Side-chain replacements in a minibinder against protease production enhancer protein

The binder covers a largely helical surface of protease production enhancer protein, where patches of leucine, isoleucine and methionine lie among charged side chains, many of them arginines. The binder has 63 residues, arranged as two helices joined by a loop.

Target sequence: MTGQTILIADDHPLFRSALKQAIGGMSTPYAVVEAGDFESAQQAARDNPEAELLLLDLAMPGVSGLSGLITLRSEFSSLPIVVISGSDDDDTIRRSLALGASGFISKSVGIDELRNGIRKVLAGEVYTPENYGGGEESDPDIADMLQRLQTLTPQQSRVLRMLCEGLLNKQIAYELGVSEATVKAHVSAILLKLNVDSRTQAVIQLGKVNMAMVA

Starting binder sequence: SNDEEADEKDEDLIEVVRMLTIALLSDPDFSEDDPENRKMLRFLERLTDALRRRLARRRRRRQ

Predicted structure:
């Protein structure tokens, strides 16, 4: 088990000290690299490509709200990010996770809970506050979408991801070593398999519109 | 292994849902005052949770 560097991006020196104390109490010694603003956080991540984790405050100079999470996740796709925030309502937690956070820790918790959350994410788990997600998984639209997603082959899921990343059919064909006609057949199969209701179809079509806008 | 392929598949799907969530929030016409926008955002968020729980459950069964 090798963990070497944890990055802390928070503009409050006292809270950074609390995070360092939580990390220092872990059995594995971690080097800590600190950043007090968003630009410094980006530079710290670039300078430490081996970092195991980034602890990210949503309220730092140089970035607003969750845009920092979006930017850092896009730039450092292999780096797990745990959001640390004073706002721990369910909507903030849920949106952080949907935007790619590996965990969410409230600034109001004590050192032991900070350490526990960090430990879980380093072990590959997703960490959320105890009271998050008390609702049911009984939404039939979610269950149906999960069932439909299960019918995708691994290659079809990879094609869908590439489409959402903005790759053209020719680029996808190159990456997969297949013809463009084969890619188009995969896309048609994906859309058919995911056609649950108008919400599902609208989500897929929104992804296509966003791909064109990014180009 | 089949479990490793299933993990990779779920990780790809989670990334897909993340990108769609970003696309929705970045749409200049998006507004949380619109009930359809709120429903879509909540759907994407809950789908992320469900996929992550499935991935975590499979990983725990391995070790």
């Amino acid at each position: 088990m090798t963990g070497q560097t944890i990055l802390i991006a928070d503009d409050h020196p006292l809270f950074r000290s609390a995070l360092k104390q939580a990390i220092g109490g872990m059995s594995t010694p971690y080097a800590v690299v600190e950043a007090g603003d968003f630009e410094s956080a980006q530079q710290a991540a670039r300078d430490n490509p081996e970092a195991e984790l980034l602890l990210l405050d949503l309220a730092m100079p140089g970035v607003s709200g969750l845009s920092g999470l979006i930017t850092l996740r896009s730039e450092f796709s292999s780096l797990p990010i745990v959001v640390i925030s004073g706002s721990d309502d369910d909507d903030t937690i849920r949106r952080s996770l949907a935007l790619g956070a590996s965990g969410f820790i409230s600034k109001s918790v004590g050192i032991d809970e900070l350490r526990n959350g960090i430990r879980k994410v380093l072990a590959g788990e997703v960490y959320t506050p105890e009271n998050y997600g008390g609702g049911e998984e009984s939404d039939p639209d979610i269950a149906d979408m999960l069932q439909r997603l299960q019918t995708l082959t691994p290659q079809q899921s990879r094609v869908l991801r590439m489409l959402c990343e903005g790759l053209l059919n020719k680029q996808i064909a190159y990456e997969l070593g297949v013809s463009e006609a084969t890619v188009k057949a995969h896309v048609s199969a994906i859309l058919l398999k995911l056609n649950v209701d108008s919400r599902t179809q609208a989500v897929i079509q929104l992804g296509k519109v966003n791909m064109a806008m990014v180009a | 292994s089949n479990d490793e392929e299933a993990d990779e598949k779920d990780e790809d799907l989670i990334e897909v849902v993340r990108m769609l969530t970003i696309a929705l929030l970045s749409d200049p016409d998006f507004s949380e005052d619109d009930p359809e926008n709120r429903k879509m955002l909540r759907f994407l968020e809950r789908l992320t949770d469900a996929l992550r729980r499935r991935l975590a459950r499979r990983r725990r069964r391995r070790q």

All structures and binding outcomes described here are computed, not measured. Each variant is built on and compared with the template, meaning the best design so far. Replacements are always in the binder, and the residues named as their contacts belong to the target.

Variant 1. In K9L/E15V/F43Y/R46E, the original K9 hydrogen-bonds to the backbone of target Q150 and L152, E15 pairs with R73, F43 rests against D141, I142 and M145, and R46 meets D139 and I142. The calculation disfavors the combination. L9 and V15 make little or no contact, Y43 lies against I142 and R199, and E46 sits near the like-charged D139. Lost polar interactions may contribute, but no replacement is isolated.

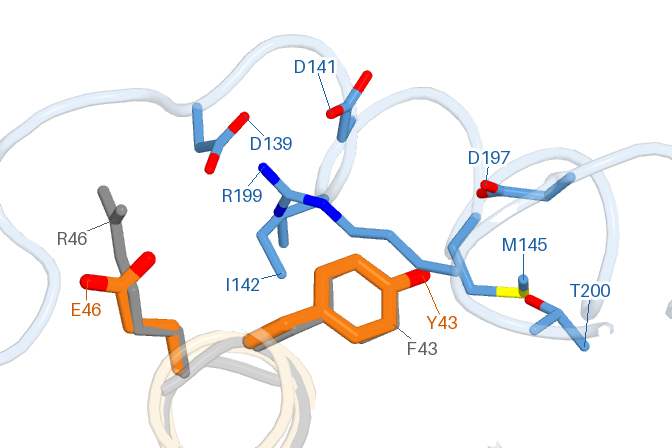
F43Y and R46E near target D139, I142, M145 and R199, with old side chains gray, new ones orange and target residues blue. Only one of the repeated predictions is pictured each time, with dashes for its possible hydrogen bonds; some don't hold up in repeat predictions, and the text doesn't count them.

Variant 2. L20R/E32L/L44E/T48D alters L20, which touches target C164 and V203, E32, which pairs with R95, and L44 and T48, which touch V203 and A98, respectively. Computed binding goes down, and the pose shifts. R20 and E44 form salt bridges to D197 and R199, respectively, while L32 and D48 lack steady partners. The new ion pairs probably fail to repay the contacts given up.

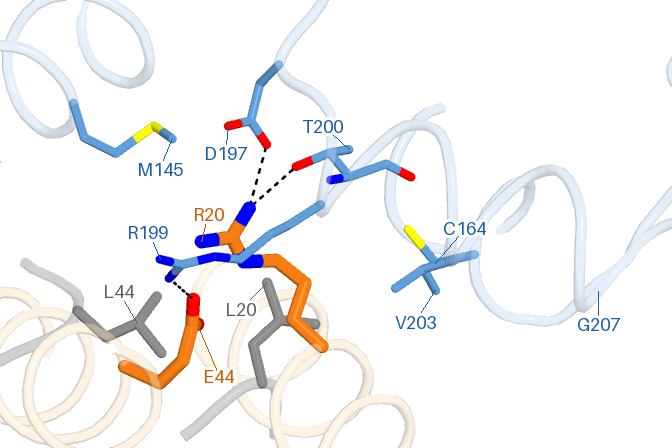
L20R and L44E near target D197, R199 and V203.

Variant 3. L20Y/L41Q/R42S/E45H changes L20 again, along with L41, which grazes target R95, R42, which pairs with D91, and E45, which bridges R94 and R95. This variant is predicted to bind worse. Its placement is too uncertain to assign contacts, though the removal of charged partners and the added bulk at position 20 are plausible causes.

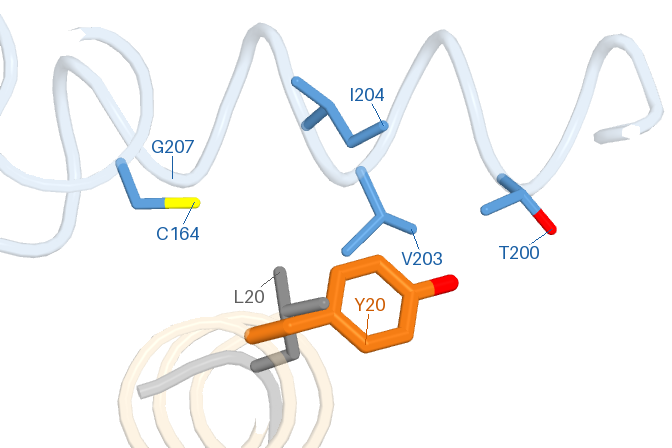
L20Y near target C164, T200 and V203.

Variant 4. M40A shortens a methionine lying against target R199 and V203. The replacement is predicted to be neutral, and the template stays. A40 has no persistent contact, which suggests that the methionine adds little.

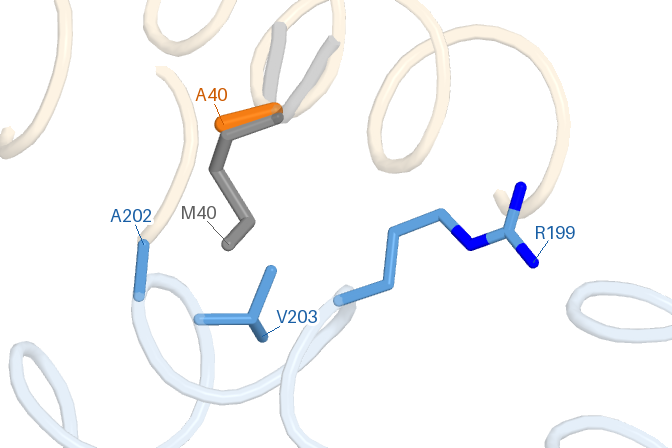
M40A near target R199, A202 and V203.

Variant 5. R46E alone reverses the charge of a helix 2 residue that pairs with target D139 and touches I142. It is predicted to boost binding greatly, and the variant becomes the template. E46 still touches I142 but now lies near D139 with the same charge. Binder R18 and F43 gain contacts with target R73 and R199, respectively, while binder R42 loses its bridge to D91.

These contacts do not readily explain the gain, although less positive charge may suit an arginine-rich surface. The result also suggests that the penalty in variant 1 involves its other replacements.

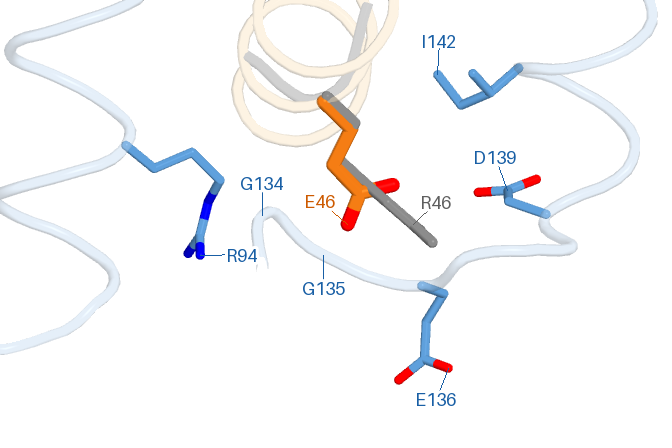
R46E near target R94, D139 and I142.

Variant 6. L13Q puts an amide in place of a helix 1 leucine that touches target L149 and S157. Computed binding is essentially unchanged, so the replacement is not kept. Q13 stays against L149 and hydrogen-bonds to its backbone and to S157. These bonds may just offset the cost of taking a polar group out of water.

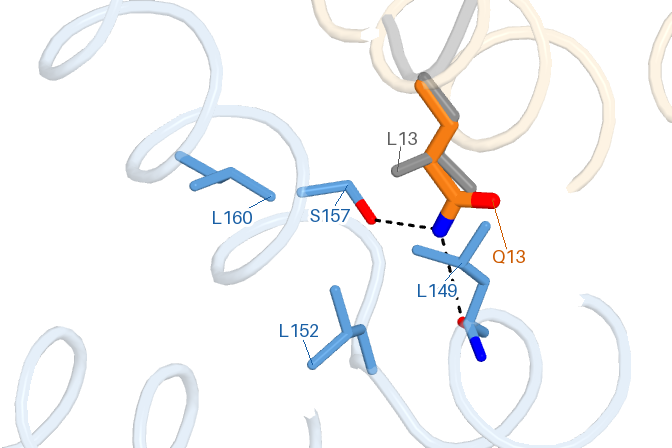
L13Q near target L149, L152, S157 and L160.

Variant 7. V16M/R18D/L20Y/I22V remodels helix 1, where V16 sits against target L160, R161 and C164, R18 against R73, L99 and G100, L20 against V203 and G207, and I22 against I70. The calculation strongly disfavors it and finds no reliable binding arrangement. Larger side chains at 16 and 20 may crowd this face, but the cause cannot be assigned.

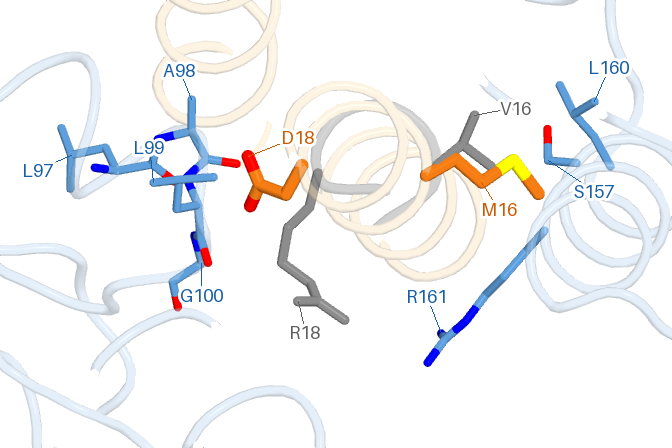
V16M and R18D, overlaid on the template's pose, near target L99, G100, L160 and R161.

Variant 8. L13M/I22Y/M40Y/R53L replaces L13, on target L149 and S157, I22, on I70, and the marginally engaged M40 and R53. Predicted binding falls sharply. Yet M13 extends to L152 and L160, Y22 reaches A212 and M213, Y40 meets D197 and R199, and L53 touches G135. Binder D12 loses its packing against target S157 and R158, so the extra bulk may unsettle helix 1. Additional contacts need not mean a better fit.

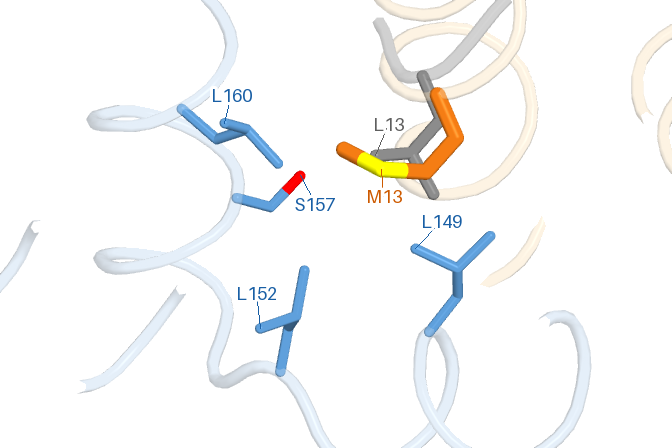
L13M near target L149, L152, S157 and L160.

Variant 9. I22F/A23Y/R42W/F43Q changes I22, on target I70, A23, which skims L206 and G207, R42, beside R94, and F43, on D141, I142, M145 and R199. The set is predicted to be highly deleterious, and the binder has no dependable placement. Losing the phenyl ring over I142 and M145 could be responsible, as could crowding by the new aromatic groups.

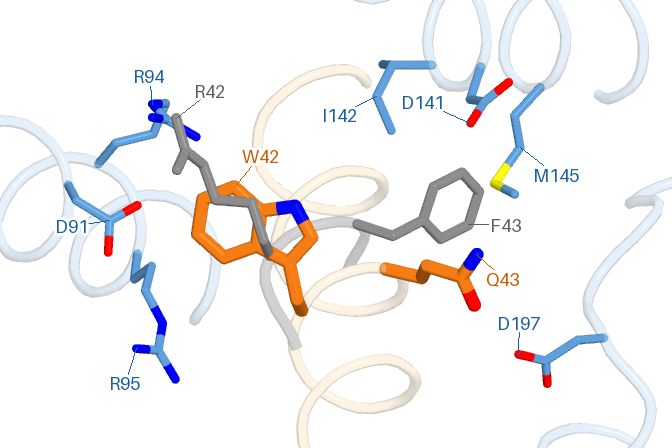
F43Q and R42W near target R94, D141, I142 and M145.

Variant 10. L41F/F43L/R53E/R54H combines another replacement of F43 with changes to the lightly engaged L41 and R53 and to R54, which hydrogen-bonds to target Q150. The variant is predicted to bind much worse, with its position unresolved. Leucine may cover the I142 and M145 patch less well than phenylalanine, though the accompanying changes leave this uncertain.

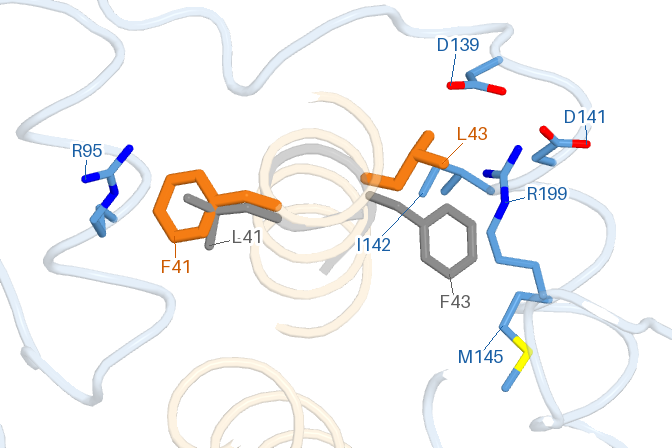
F43L and L41F, overlaid on the template's pose, near target R95, I142 and M145.

Variant 11. L13Q/E36R/N37D/R54K revisits L13, on target L149 and S157, and R54, bonded to Q150, and adds E36 and N37, which have no stable partners. The calculation favors this variant, and all four replacements enter the template. Q13 repeats its earlier hydrogen bonds, K54 keeps the bond to Q150, and R36 remains unengaged. D37 forms a salt bridge to target R199, as does the binder's unchanged D27.

Acidic groups around R199 are a plausible source of the gain, especially as L13Q alone is predicted to be neutral, but N37D is not tested separately.

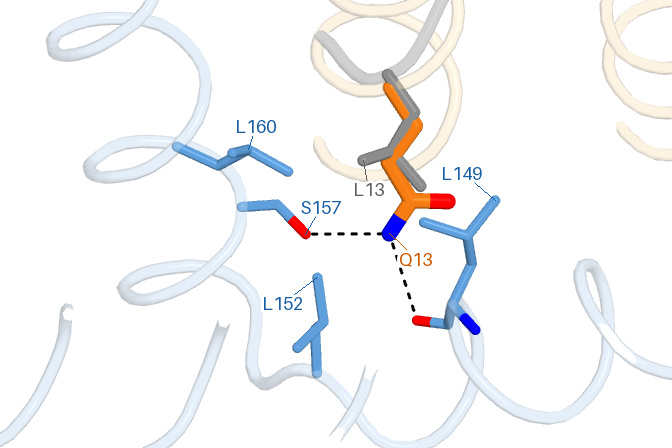
L13Q near target L149, L152, S157 and L160.

Variant 12. T48V swaps a hydroxyl for a methyl group on a residue that touches target A98. Despite the similar shape, it is predicted to diminish binding greatly. V48 still touches A98, but on the binder's other helix Q13 loses its bond to target S157 and V16 its contact with R161. The local contacts offer no explanation, although the hydroxyl may help set the binder's geometry.

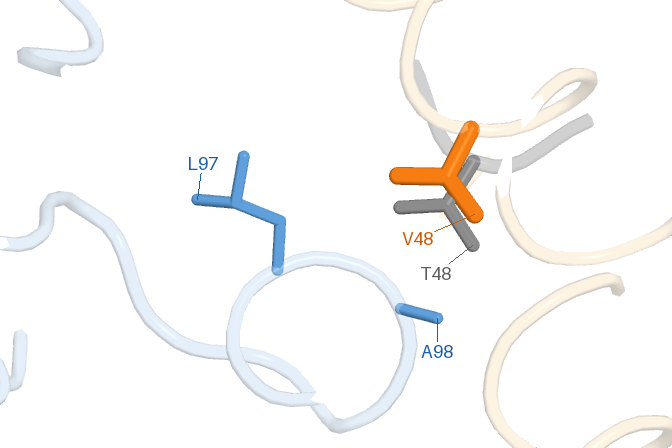
T48V beside target L97 and A98.

Variant 13. R53A trims an arginine that only brushes target G134 and E136. The calculation shows no clear preference, and the template is retained. A53 touches G135, and the long basic side chain appears dispensable beside this target loop.

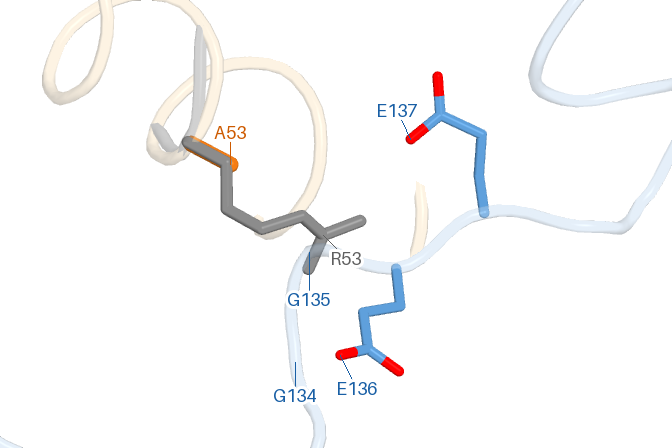
R53A near target G134, G135, E136 and E137.

Variant 14. E15L/L25K/D27E/F30R affects E15, paired with target R73, L25, against L99, D27, paired with R199, and F30, at the fringe of R199. Computed binding drops steeply, and no well-defined complex emerges. Removing an acid and adding bases near target arginines may be unfavorable, and lysine is probably a poor partner for L99.

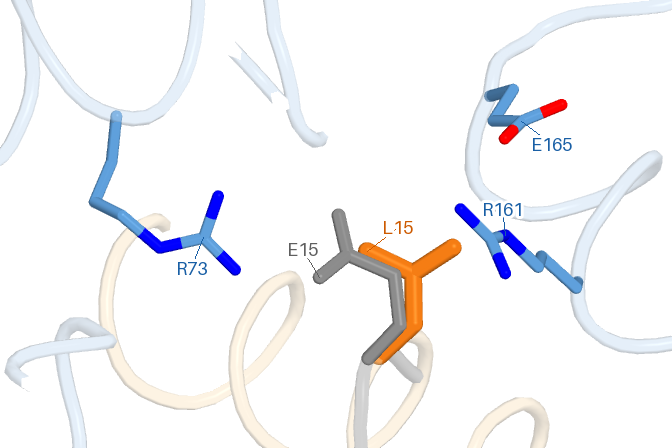
E15L, overlaid on the template's pose, near target R73, R161 and E165.

Variant 15. E45V removes a carboxylate from a side chain that bridges target R94 and R95 and also touches A98. The replacement is predicted to be deleterious. V45 keeps contact with R94 and A98 but cannot form salt bridges, and binder R42 also loses touch with target R94. As this is the only replacement, it supports a role for negative charge between the two arginines.

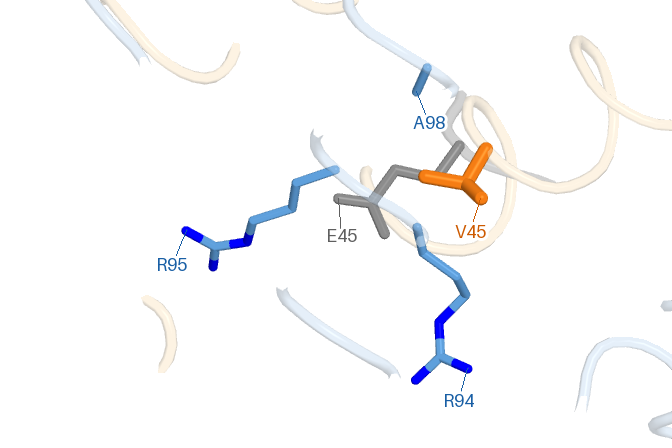
E45V near target R94, R95 and A98.

Variant 16. D12V/L20T/T21F/E32I replaces D12 and E32, paired with target R161 and R95, respectively, together with L20, on T200 and V203, and T21, on L99. It is heavily disfavored by the calculation, which cannot place the binder with confidence. The loss of acidic partners for the arginines is one likely factor, and threonine offers less nonpolar surface at position 20.

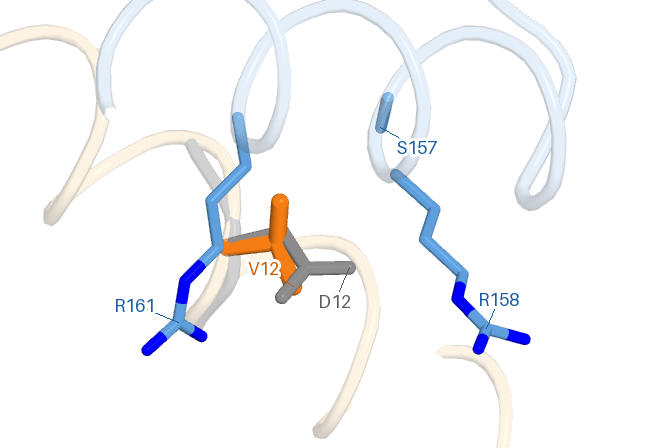
D12V, overlaid on the template's pose, near target S157, R158 and R161.

Variant 17. D37Y/M40I/L41A/R42F changes D37, paired with target R199, the peripheral M40 and L41, and R42, which touches R94 and pairs with E136. Much weaker binding is predicted, with no trustworthy pose. Aromatic rings cannot reproduce those salt bridges, which may account for part of the decline.

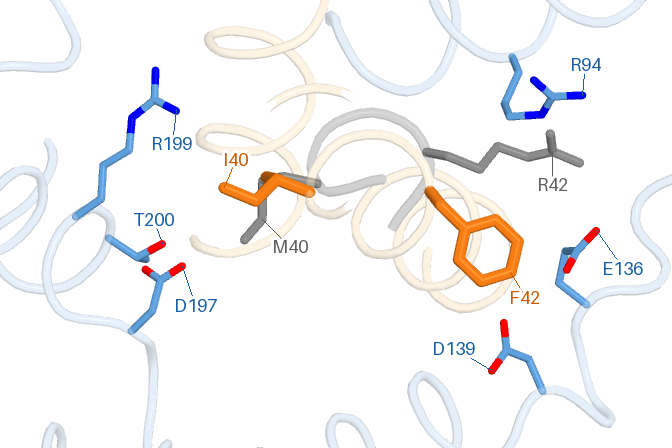
R42F and M40I, overlaid on the template's pose, near target R94, E136, D197 and R199.

Variant 18. D12A/A23Y/D27G/R59Q alters D12 and D27, paired with target R161 and R199, respectively, A23, which skims V203 and V209, and R59, which grazes G124. The combination is predicted to diminish binding severely, leaving the binder's location uncertain. Acid loss may again matter, and tyrosine may be too large for position 23.

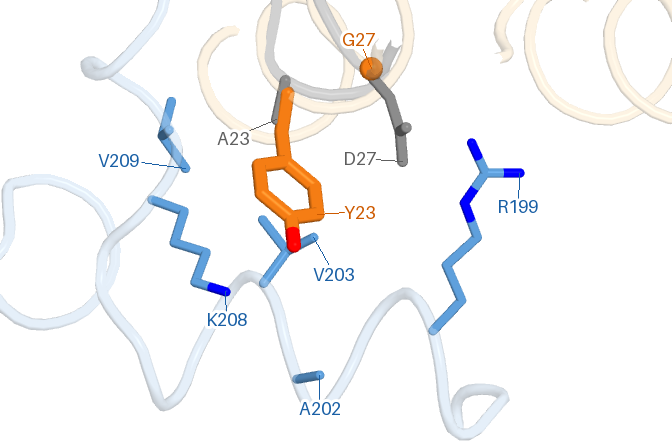
A23Y and D27G, overlaid on the template's pose, near target R199, V203 and V209.

The best design overall is variant 11, which carries L13Q/E36R/N37D/R46E/R54K relative to the start. It is predicted to bind far better than the starting design, with a confidently modelled interface.

Final binder sequence: SNDEEADEKDEDQIEVVRMLTIALLSDPDFSEDDPRDRKMLRFLEELTDALRRKLARRRRRRQ

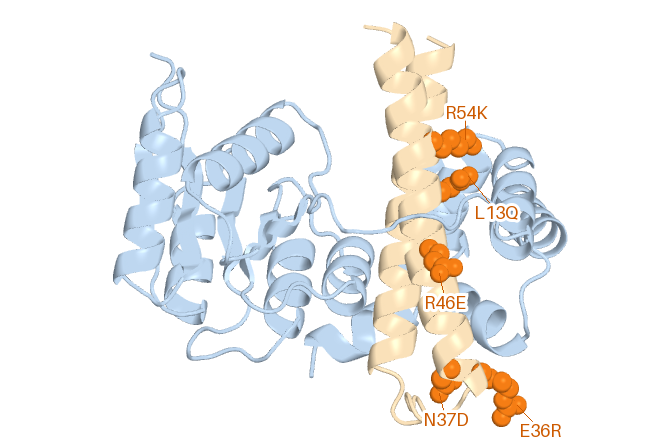
The final complex, with the target pale blue, the binder pale orange and side chains that differ from the start as orange spheres.

The predictions favor a binder with a closely fitted nonpolar center. On helix 1, V16, M19 and L20 cover target L160, C164 and V203, while I22 and L25 meet I70 and L99. On helix 2, F43, L47 and L51 cover target I142, M145, L146 and L149. Support for these side chains comes from modelled contacts and combined replacements, so their individual weights are unknown.

Around this center, the predictions favor acids facing the target's arginines: binder D12 at R161, E15 at R73, D27 and D37 at R199, E32 at R95, and E45 at R94 and R95. Binder K9, Q13, D49, R52 and K54 supply hydrogen bonds. Single replacements specifically support glutamate over arginine at 46, glutamate over valine at 45 and threonine over valine at 48, whereas positions 40 and 53 tolerate alanine and 13 accepts leucine or glutamine. The calculations argue against stripping away the arginine-facing acids and, less directly, against replacing F43 or adding aromatic bulk at positions 20 to 23.